# Fitting a Nanobody to Prohead Protease

This site on prohead protease posed a problem of mixed chemistry. Acidic and basic side chains lay beside nonpolar ones across a surface of helix, loop and strand. A binder had to cover the oily patches without stripping water from charged groups and leaving them unpaired.

Target sequence: MTRKEIFDIVDPIYPCYAIGEHEGECVDPYIVLKFDNQVQSMNNANCGWQFVHVFLYAPLGDITVLDEMLDKAQKPLNEKLEFTGDITPEIIENEKKAYFRRLKYKIPKEVI

Starting nanobody sequence: DVQLVESGGGLVQAGGSLRLSCAASGFSISDYNMYWGRQAPGKGREWVSGISYLTGGTAYASSVKGRFTISRDNAKNTLYLQMNNLKPEDTALYYCARRVVDDEGFYKYWGQGTQVTVSS

Folding the sequences together gives this model.
Amino acid sequence: MTRKEIFDIVDPIYPCYAIGEHEGECVDPYIVLKFDNQVQSMNNANCGWQFVHVFLYAPLGDITVLDEMLDKAQKPLNEKLEFTGDITPEIIENEKKAYFRRLKYKIPKEVI
Amino acid sequence: DVQLVESGGGLVQAGGSLRLSCAASGFSISDYNMYWGRQAPGKGREWVSGISYLTGGTAYASSVKGRFTISRDNAKNTLYLQMNNLKPEDTALYYCARRVVDDEGFYKYWGQGTQVTVSS
């Protein structure tokens, strides 16, 4: 499953950005996608996982917006990707003036 | 070569309407999610609207929802932004963008943009 295919899952629902691409404060809900660029160490088995981090940002003032983001994003992501069960608590990001949570998904790496 | 050419901007009174166009060449807009962004003087770029190539679904920033409509014409390889009930706050340089998934970011802007100025 390619990075573009993963991106296309959530991008129609909320604006999506790469790490560091969003400018300014959070005035509308948005998502940040981070693709794990680390490859399996040569010291480890040839099998592995590619991790995808999904950061949900919602403007301060109404935490239920973050709950709505979670519901809307998680459903289509769970259909295509394997959720690791790793989700952060609700956190205030002061620089962005936002509530946020991060979901961690994984994709199996094929071994040829 | 990939090019995006924005047009249709201008000076308009508050409450007025404009239709922006983005002519694409070097790729088919039917294969990519397409977006409008804008940049007011002294500010960073703000995402305005997007359209999915897969579903045709649209999304809007809260500041423009109900007033702006994104659309596309795949046969003309052209993206549109219909802007109604314009406000002075909509004054900005408007850009169209193609989604790119690389290390530098997800939005790629090739054009010069088109200026929209809304007088009170």

All structures and binding changes were predicted by computation, and none was confirmed by measurement. Numbering runs sequentially along each chain and follows no antibody scheme. Edits lay in the nanobody's binding loops, CDR1, CDR2 and CDR3, and each trial was built on and compared with the baseline, the best design so far.

## Trial 1: Asn33→Ile

Asn33→Ile pushed predicted binding downward. In CDR1, Asn33 had formed hydrogen bonds with target Asp8 and Asp11, whereas the variant could not be placed reliably on the target. Isoleucine's side chain cannot donate hydrogen bonds, so it probably suited these acids poorly. The starting design remained the baseline.

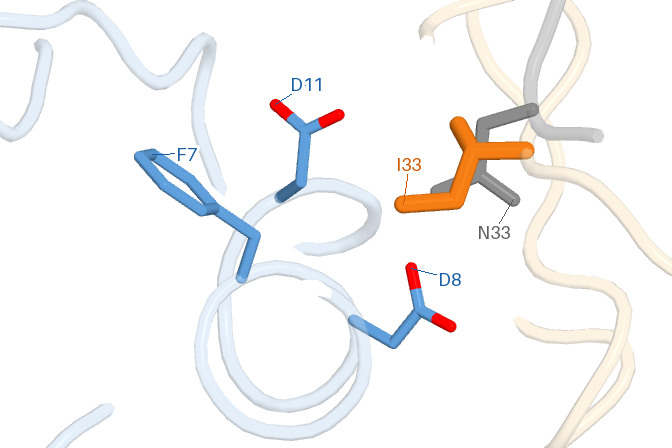
Asn33→Ile, with the old side chain gray, the new one orange, and target Phe7, Asp8 and Asp11 blue. Here and below, any dashes link polar atoms that lie close in one sampled model; some don't hold up in repeat predictions, and the text doesn't count them.

## Trial 2: Arg99→Phe

For Arg99→Phe, the prediction was that binding fell sharply. Arg99 in CDR3 had rested against target Phe7 and hydrogen-bonded to the backbone of target Cys16. The variant gave no dependable complex and was dropped. A phenyl ring offers nonpolar surface, but presumably could not replace arginine's flexible reach and polar tip.

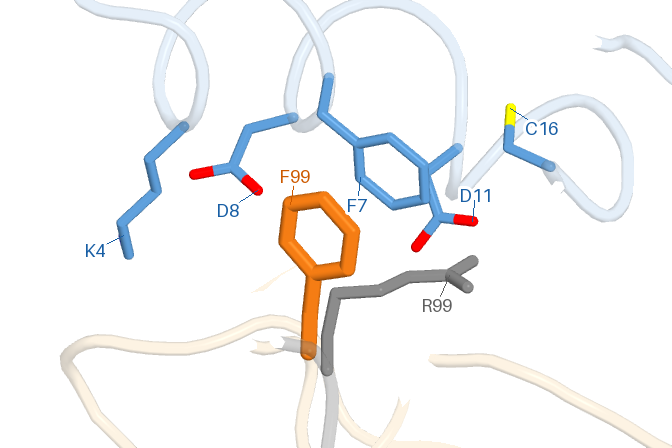
Arg99→Phe near target Phe7, Asp11 and Cys16.

## Trial 3: Gly57→Thr and Phe106→Met

What Gly57→Thr and Phe106→Met did together was boost predicted binding. In CDR2, Gly57 had made no lasting contact, while threonine lay against target Pro12. In CDR3, Met106 kept the phenylalanine's contacts with target Phe7, Ala18, Leu33 and Phe35, but lost target Tyr17. The added packing may have outweighed that loss, although this trial could not separate the edits. Both entered the baseline.

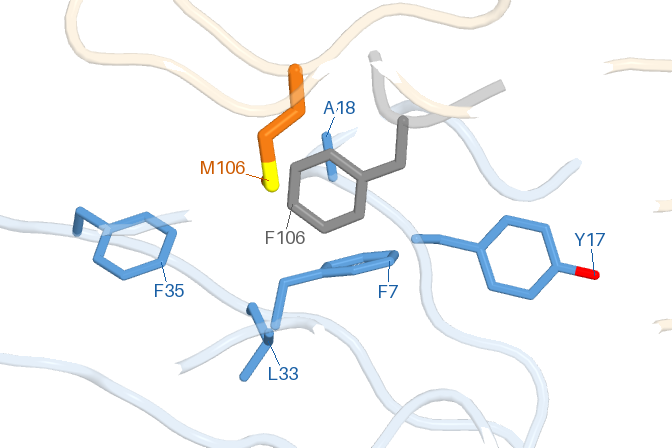
Phe106→Met among target Phe7, Tyr17, Ala18, Leu33 and Phe35, with the old binder laid onto the new pose.

## Trial 4: Ser52→Tyr and Thr57→Val

Ser52→Tyr with Thr57→Val drove modelled binding steeply downward. Both original CDR2 residues had touched target Pro12, and no convincing arrangement emerged after their replacement. Adding a large ring while removing threonine's hydroxyl may have disturbed the fit around that proline. Neither edit was kept.

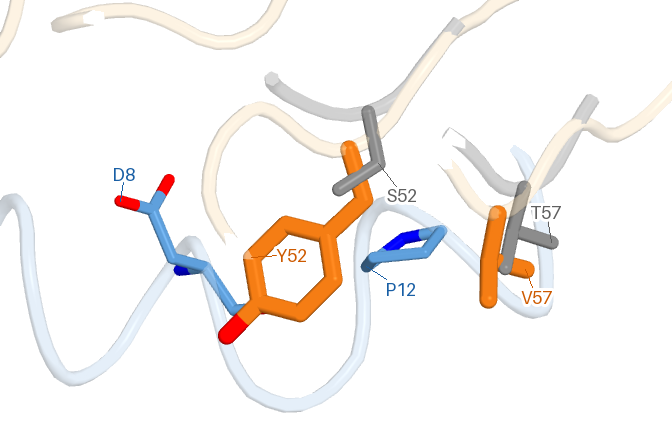
Ser52→Tyr and Thr57→Val beside target Asp8 and Pro12.

## Trial 5: Val101→Gln and Met106→Ile

The call for Val101→Gln with Met106→Ile was a large drop in predicted binding. Val101 in CDR3 had packed against target Arg3, Lys4 and Phe7, while Met106 covered the adjoining nonpolar patch. The variant's position was uncertain. Glutamine's polarity or isoleucine's branching could each have spoiled this packing, and the baseline stood.

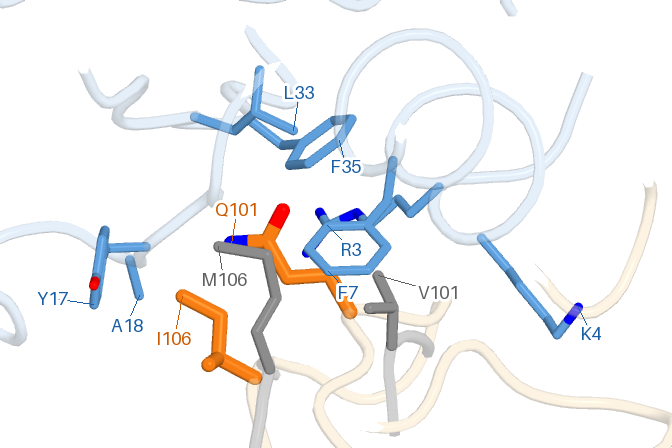
Val101→Gln and Met106→Ile with target Arg3, Lys4, Phe7 and Phe35.

## Trial 6: Asp31→Ile and Thr57→Val

What Asp31→Ile and Thr57→Val did, basically, was leave predicted binding as it was. Binder residue 31 in CDR1 hydrogen-bonded to target Lys4 through its backbone, which isoleucine could do as well. Valine, close to threonine in shape, preserved the contact with target Pro12. The unchanged contacts fitted the outcome, and neither edit was adopted.

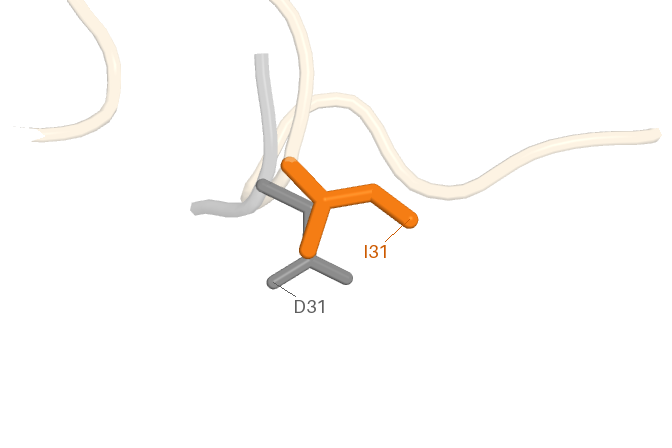
Asp31→Ile, with no target residue close enough to be drawn.

## Trial 7: Tyr35→Asp and Met106→Arg

Tyr35→Asp with Met106→Arg pushed computed binding far downward. Tyr35 in CDR1 had both packed against and hydrogen-bonded to target Asp11, and Met106 had occupied the nonpolar patch. No reliable complex resulted, and the pair was discarded. Either charge could have been costly, the aspartate by facing another acid and the arginine by entering oily surroundings.

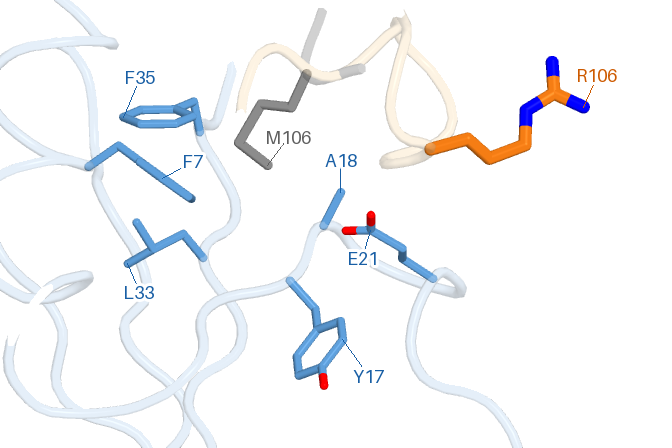
Met106→Arg near target Phe7, Glu21, Leu33 and Phe35, with the variant laid onto the earlier design's pose.

## Trial 8: Thr57→Val and Ala59→Trp

For Thr57→Val with Ala59→Trp, predicted binding was sharply down. Thr57 had sat against target Pro12, which Ala59 in CDR2 only grazed, and the variant found no well-defined placement. Since Val57 had been tolerated in trial 6, crowding by tryptophan was plausible, though that edit was not tested alone. The baseline was retained.

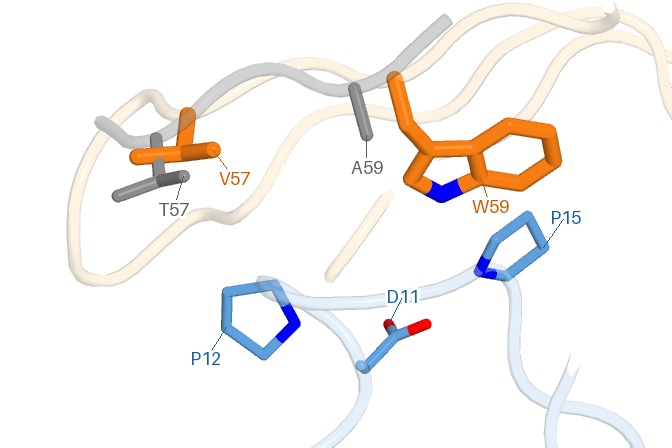
Thr57→Val and Ala59→Trp near target Asp11, Pro12 and Pro15.

## Trial 9: Asp102→Glu and Met106→Tyr

The effect of Asp102→Glu with Met106→Tyr was to reduce expected binding greatly. Asp102 in CDR3 had merely brushed target Arg3, whereas Met106 lay among nonpolar target residues. Tyrosine might have buried an unpaired hydroxyl there, or glutamate might have altered the loop. With no trustworthy structure, the cause stayed open, and both edits were set aside.

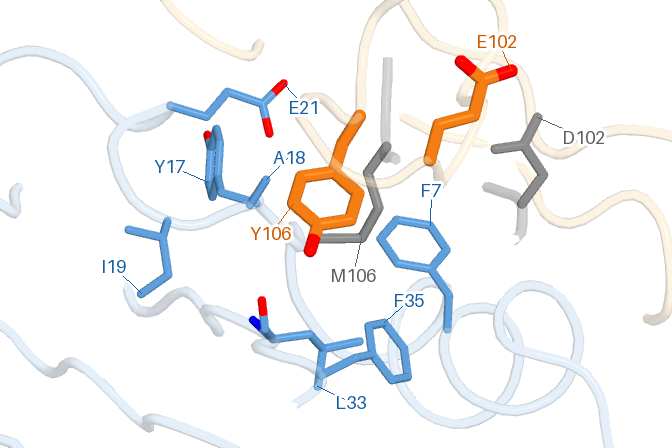
Asp102→Glu and Met106→Tyr with target Phe7, Tyr17, Leu33 and Phe35, the variant laid onto the earlier design's pose.

## Trial 10: Ser52→Tyr

On its own, Ser52→Tyr sent predicted binding steeply downward. The small serine had fitted against target Pro12, but the tyrosine variant could not be positioned with confidence. This edit was therefore sufficient for a loss like that in trial 4, perhaps because this particular baseline did not accommodate the ring. It was not carried forward.

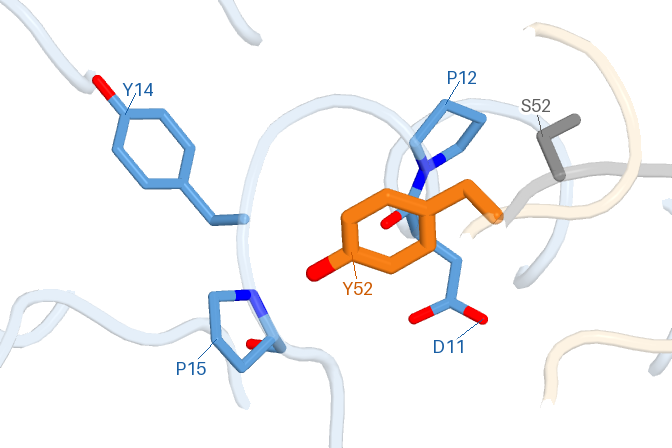
Ser52→Tyr beside target Asp11, Pro12, Tyr14 and Pro15.

## Trial 11: Arg99→Ile and Val101→Met

The prediction for Arg99→Ile with Val101→Met was weaker binding. Ile99 still touched target Phe7, but lacked arginine's hydrogen bond to target Cys16 and the salt bridge it made in this baseline with target Glu21. Met101 kept valine's packing partners, while binder Asp103 lost its backbone hydrogen bond to target Arg3. The missing polar contacts probably explained the decline, and the pair was dropped.

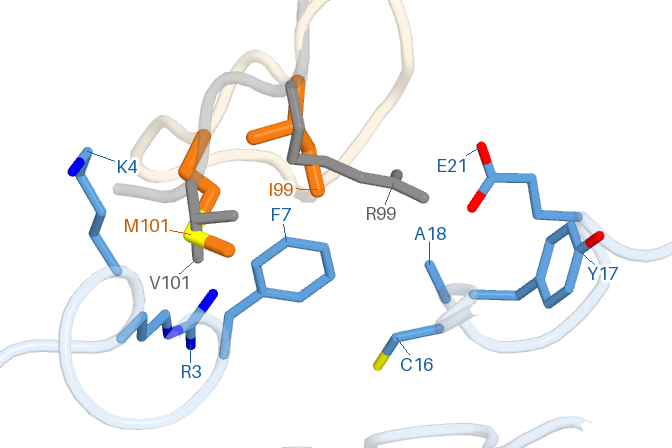
Arg99→Ile and Val101→Met with target Arg3, Lys4, Phe7, Cys16 and Glu21.

## Trial 12: Arg99→Leu

What Arg99→Leu did was cut modelled binding severely. Leucine could reproduce neither arginine's hydrogen bond to target Cys16 nor its salt bridge with target Glu21, and no credible complex emerged. As in trial 2, nonpolar surface alone appeared insufficient at this position. Arginine stayed.

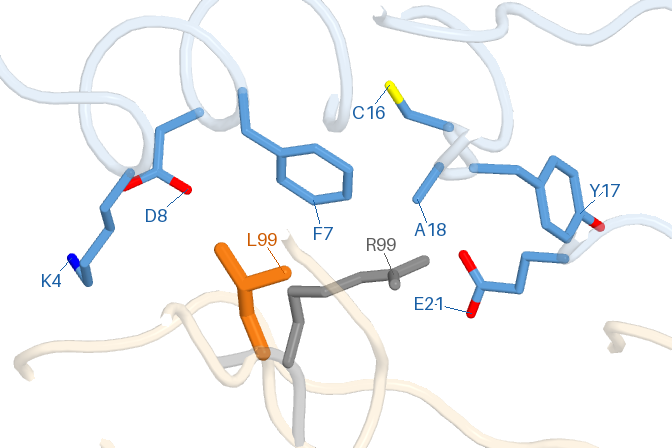
Arg99→Leu near target Phe7, Cys16 and Glu21.

## Trial 13: Asn33→Tyr and Thr57→Trp

Asn33→Tyr with Thr57→Trp pushed predicted binding far lower. Compact residues had supplied hydrogen bonds to target Asp8 and Asp11 and packing against target Pro12. With large aromatics in their place, the binder's orientation was unresolved. Either ring could have crowded the target helix, and neither was kept.

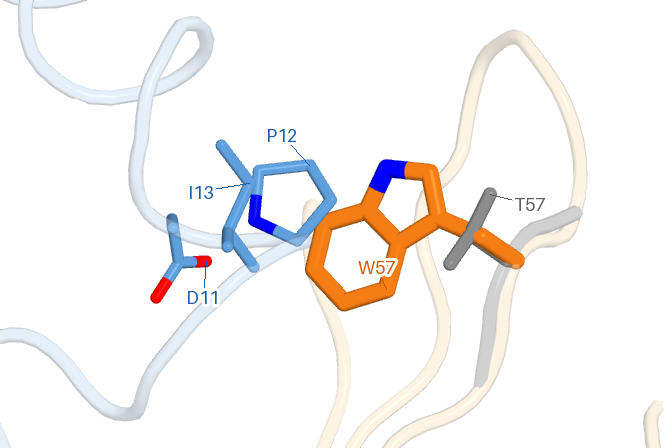
Thr57→Trp near target Asp11, Pro12 and Ile13, with the variant laid onto the earlier design's pose.

## Trial 14: Asn33→Lys and Val101→Gln

For Asn33→Lys with Val101→Gln, computed binding was down by a wide margin. Lysine might seem a natural partner for target Asp8 and Asp11, yet the variant had no dependable placement. It may have been too long to reproduce asparagine's hydrogen bonds, or glutamine may have disrupted the packing valine supplied at target Phe7. The baseline held.

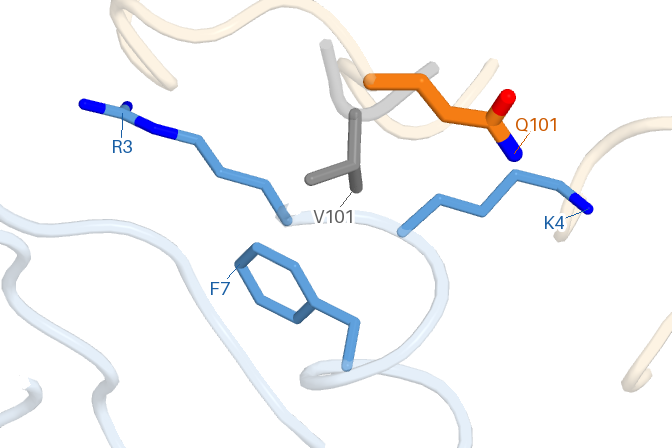
Val101→Gln beside target Arg3, Lys4 and Phe7.

## Trial 15: Val101→Ile

The effect of Val101→Ile was to reduce predicted binding. Isoleucine still lay against target Arg3 and Phe7, but packing against target Lys4 gave way to a hydrogen bond between the two backbones. Binder framework residue Arg45 also lost its backbone hydrogen bond to target Glu23. One extra carbon may thus have shifted how the whole binder sat. Valine was retained.

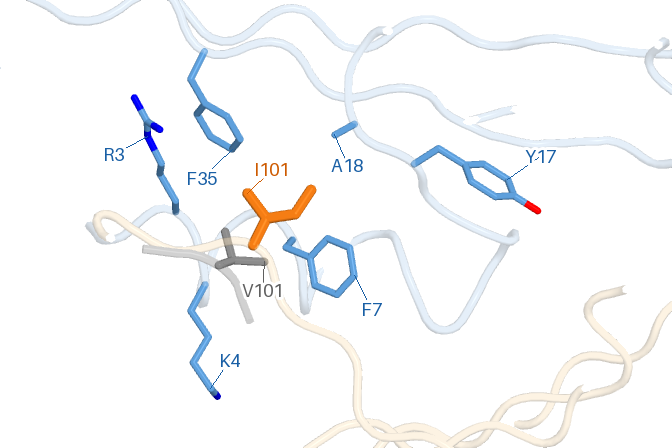
Val101→Ile with target Arg3, Lys4, Phe7 and Phe35.

## Trial 16: Met106→Phe

Met106→Phe pushed predicted binding upward. The restored ring regained target Tyr17 and kept target Phe7, Ala18, Leu33 and Phe35. Fuller packing apparently outweighed the loss of binder Asp103's backbone hydrogen bond to target Arg3 and binder Lys108's salt bridge with target Glu21. This new baseline differed from the start only by Gly57→Thr, which identified threonine as the helpful edit in trial 3.

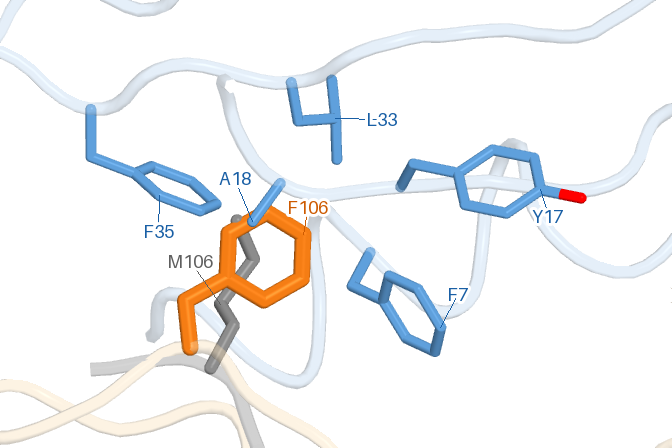
Met106→Phe among target Phe7, Tyr17, Ala18, Leu33 and Phe35.

## Trial 17: Asn33→Ser and Arg99→Phe

The call for Asn33→Ser with Arg99→Phe was much weaker predicted binding. In this baseline, Asn33 bonded to target Asp11, and Arg99 engaged target Phe7, Cys16 and Glu21. The variant could not be placed securely and was discarded. Losing arginine's polar contacts may have sufficed, given trial 2, so serine's own effect remained unknown.

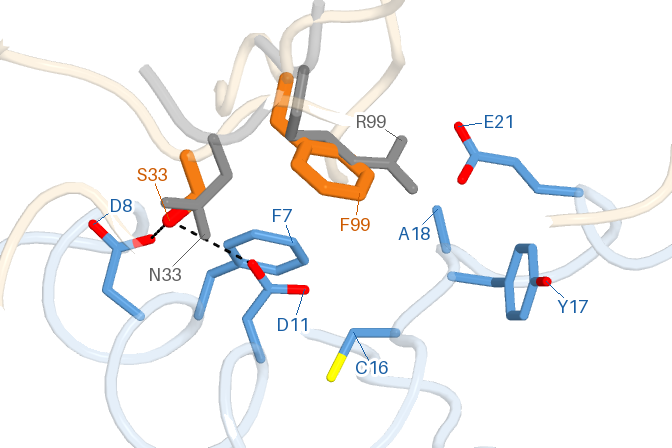
Asn33→Ser and Arg99→Phe with target Phe7, Asp11, Cys16 and Glu21.

## Trial 18: Tyr32→Glu and Ser52→Tyr

What Tyr32→Glu and Ser52→Tyr did together was boost modelled binding, and both joined the baseline. In CDR1, Tyr32 had leaned on target Lys4, whereas Glu32 made no persistent contact. Tyr52 extended serine's packing on target Pro12 to include target Asp11. Binder Lys108 regained its salt bridge with target Glu21, binder Asp103 exchanged its salt bridge with target Arg3 for a backbone hydrogen bond, and binder Asp31 lost its bond to target Lys4.

Tyr52 had fared badly in trials 4 and 10, where the binder carried Tyr32 and Met106. Glu32, Phe106 or both may have allowed a seating that accommodated the ring, but the contacts did not fully explain the reversal.

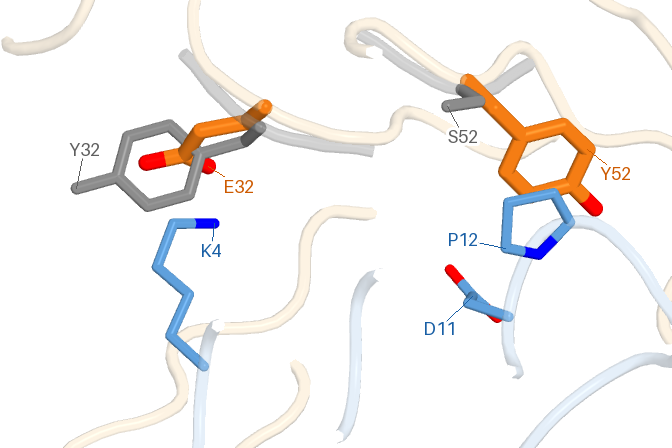
Tyr32→Glu and Ser52→Tyr with target Lys4, Asp11 and Pro12.

## Trial 19: Thr55→Arg and Asp102→Gly

Thr55→Arg with Asp102→Gly drove expected binding sharply downward. Thr55 in CDR2 had packed against target Pro12, while Asp102 only skimmed target Arg3. The variant yielded no reliable complex. Arginine may have crowded the proline, or glycine may have loosened CDR3, and neither edit was adopted.

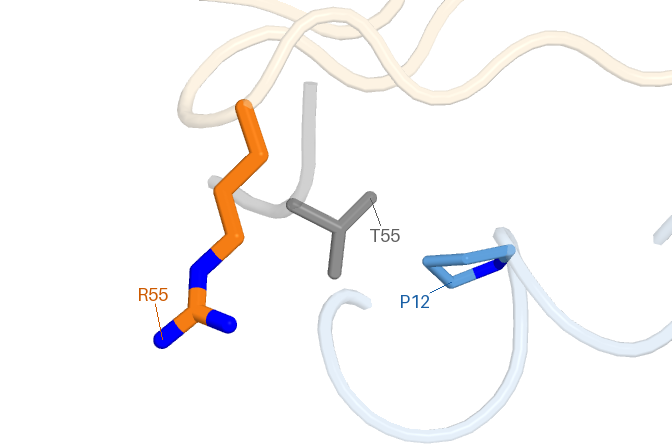
Thr55→Arg beside target Pro12, with the variant laid onto the earlier design's pose.

## What the target wants from a binder

The best design overall was that of trial 18. It carried Tyr32→Glu, Ser52→Tyr and Gly57→Thr, had a confidently modelled interface, and was predicted to bind far better than the start.

Final sequence: DVQLVESGGGLVQAGGSLRLSCAASGFSISDENMYWGRQAPGKGREWVSGIYYLTGTTAYASSVKGRFTISRDNAKNTLYLQMNNLKPEDTALYYCARRVVDDEGFYKYWGQGTQVTVSS

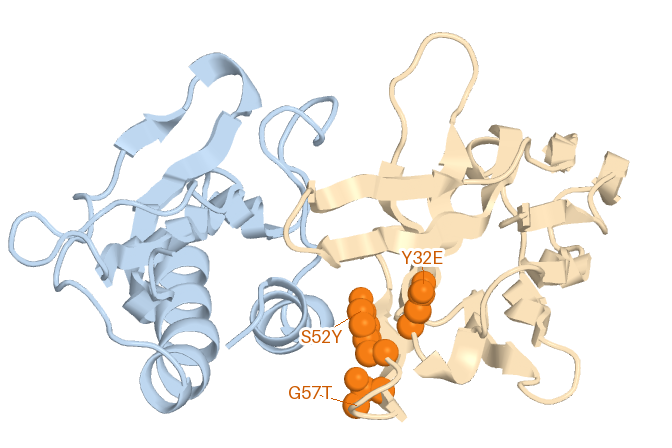
The whole final complex, with the target pale blue, the binder pale orange and the side chains that differ from the start as orange spheres.

In CDR3, the predictions favored phenylalanine at 106 over the patch formed by target Phe7, Tyr17, Ala18, Leu33 and Phe35, with a compact valine at 101 alongside. At 99 they favored arginine, which combined packing against target Phe7 with polar bonds to target Cys16 and Glu21.

Along the target helix, they favored neutral hydrogen-bond donors, binder Asn33 and Tyr35, facing target Asp11. Binder Tyr52 and Thr55 covered target Pro12, although Tyr52 was favored only in the company of Glu32 and Phe106. Binder Thr57 helped when introduced, but was not among the final contacts. Other contacts went untested: binder Tyr53 and Leu54 met target Asp8, and framework Arg45, Trp47 and Ser62 met target Glu23, Pro15 and Asp28, respectively.

The predictions argued against nonpolar replacements at binder positions 33 and 99 and extra bulk at 101. Less certainly, because the edits came in pairs, they also disfavored an acid at 35, a charged or hydroxyl-bearing side chain at 106, and large residues at 55, 57 or 59.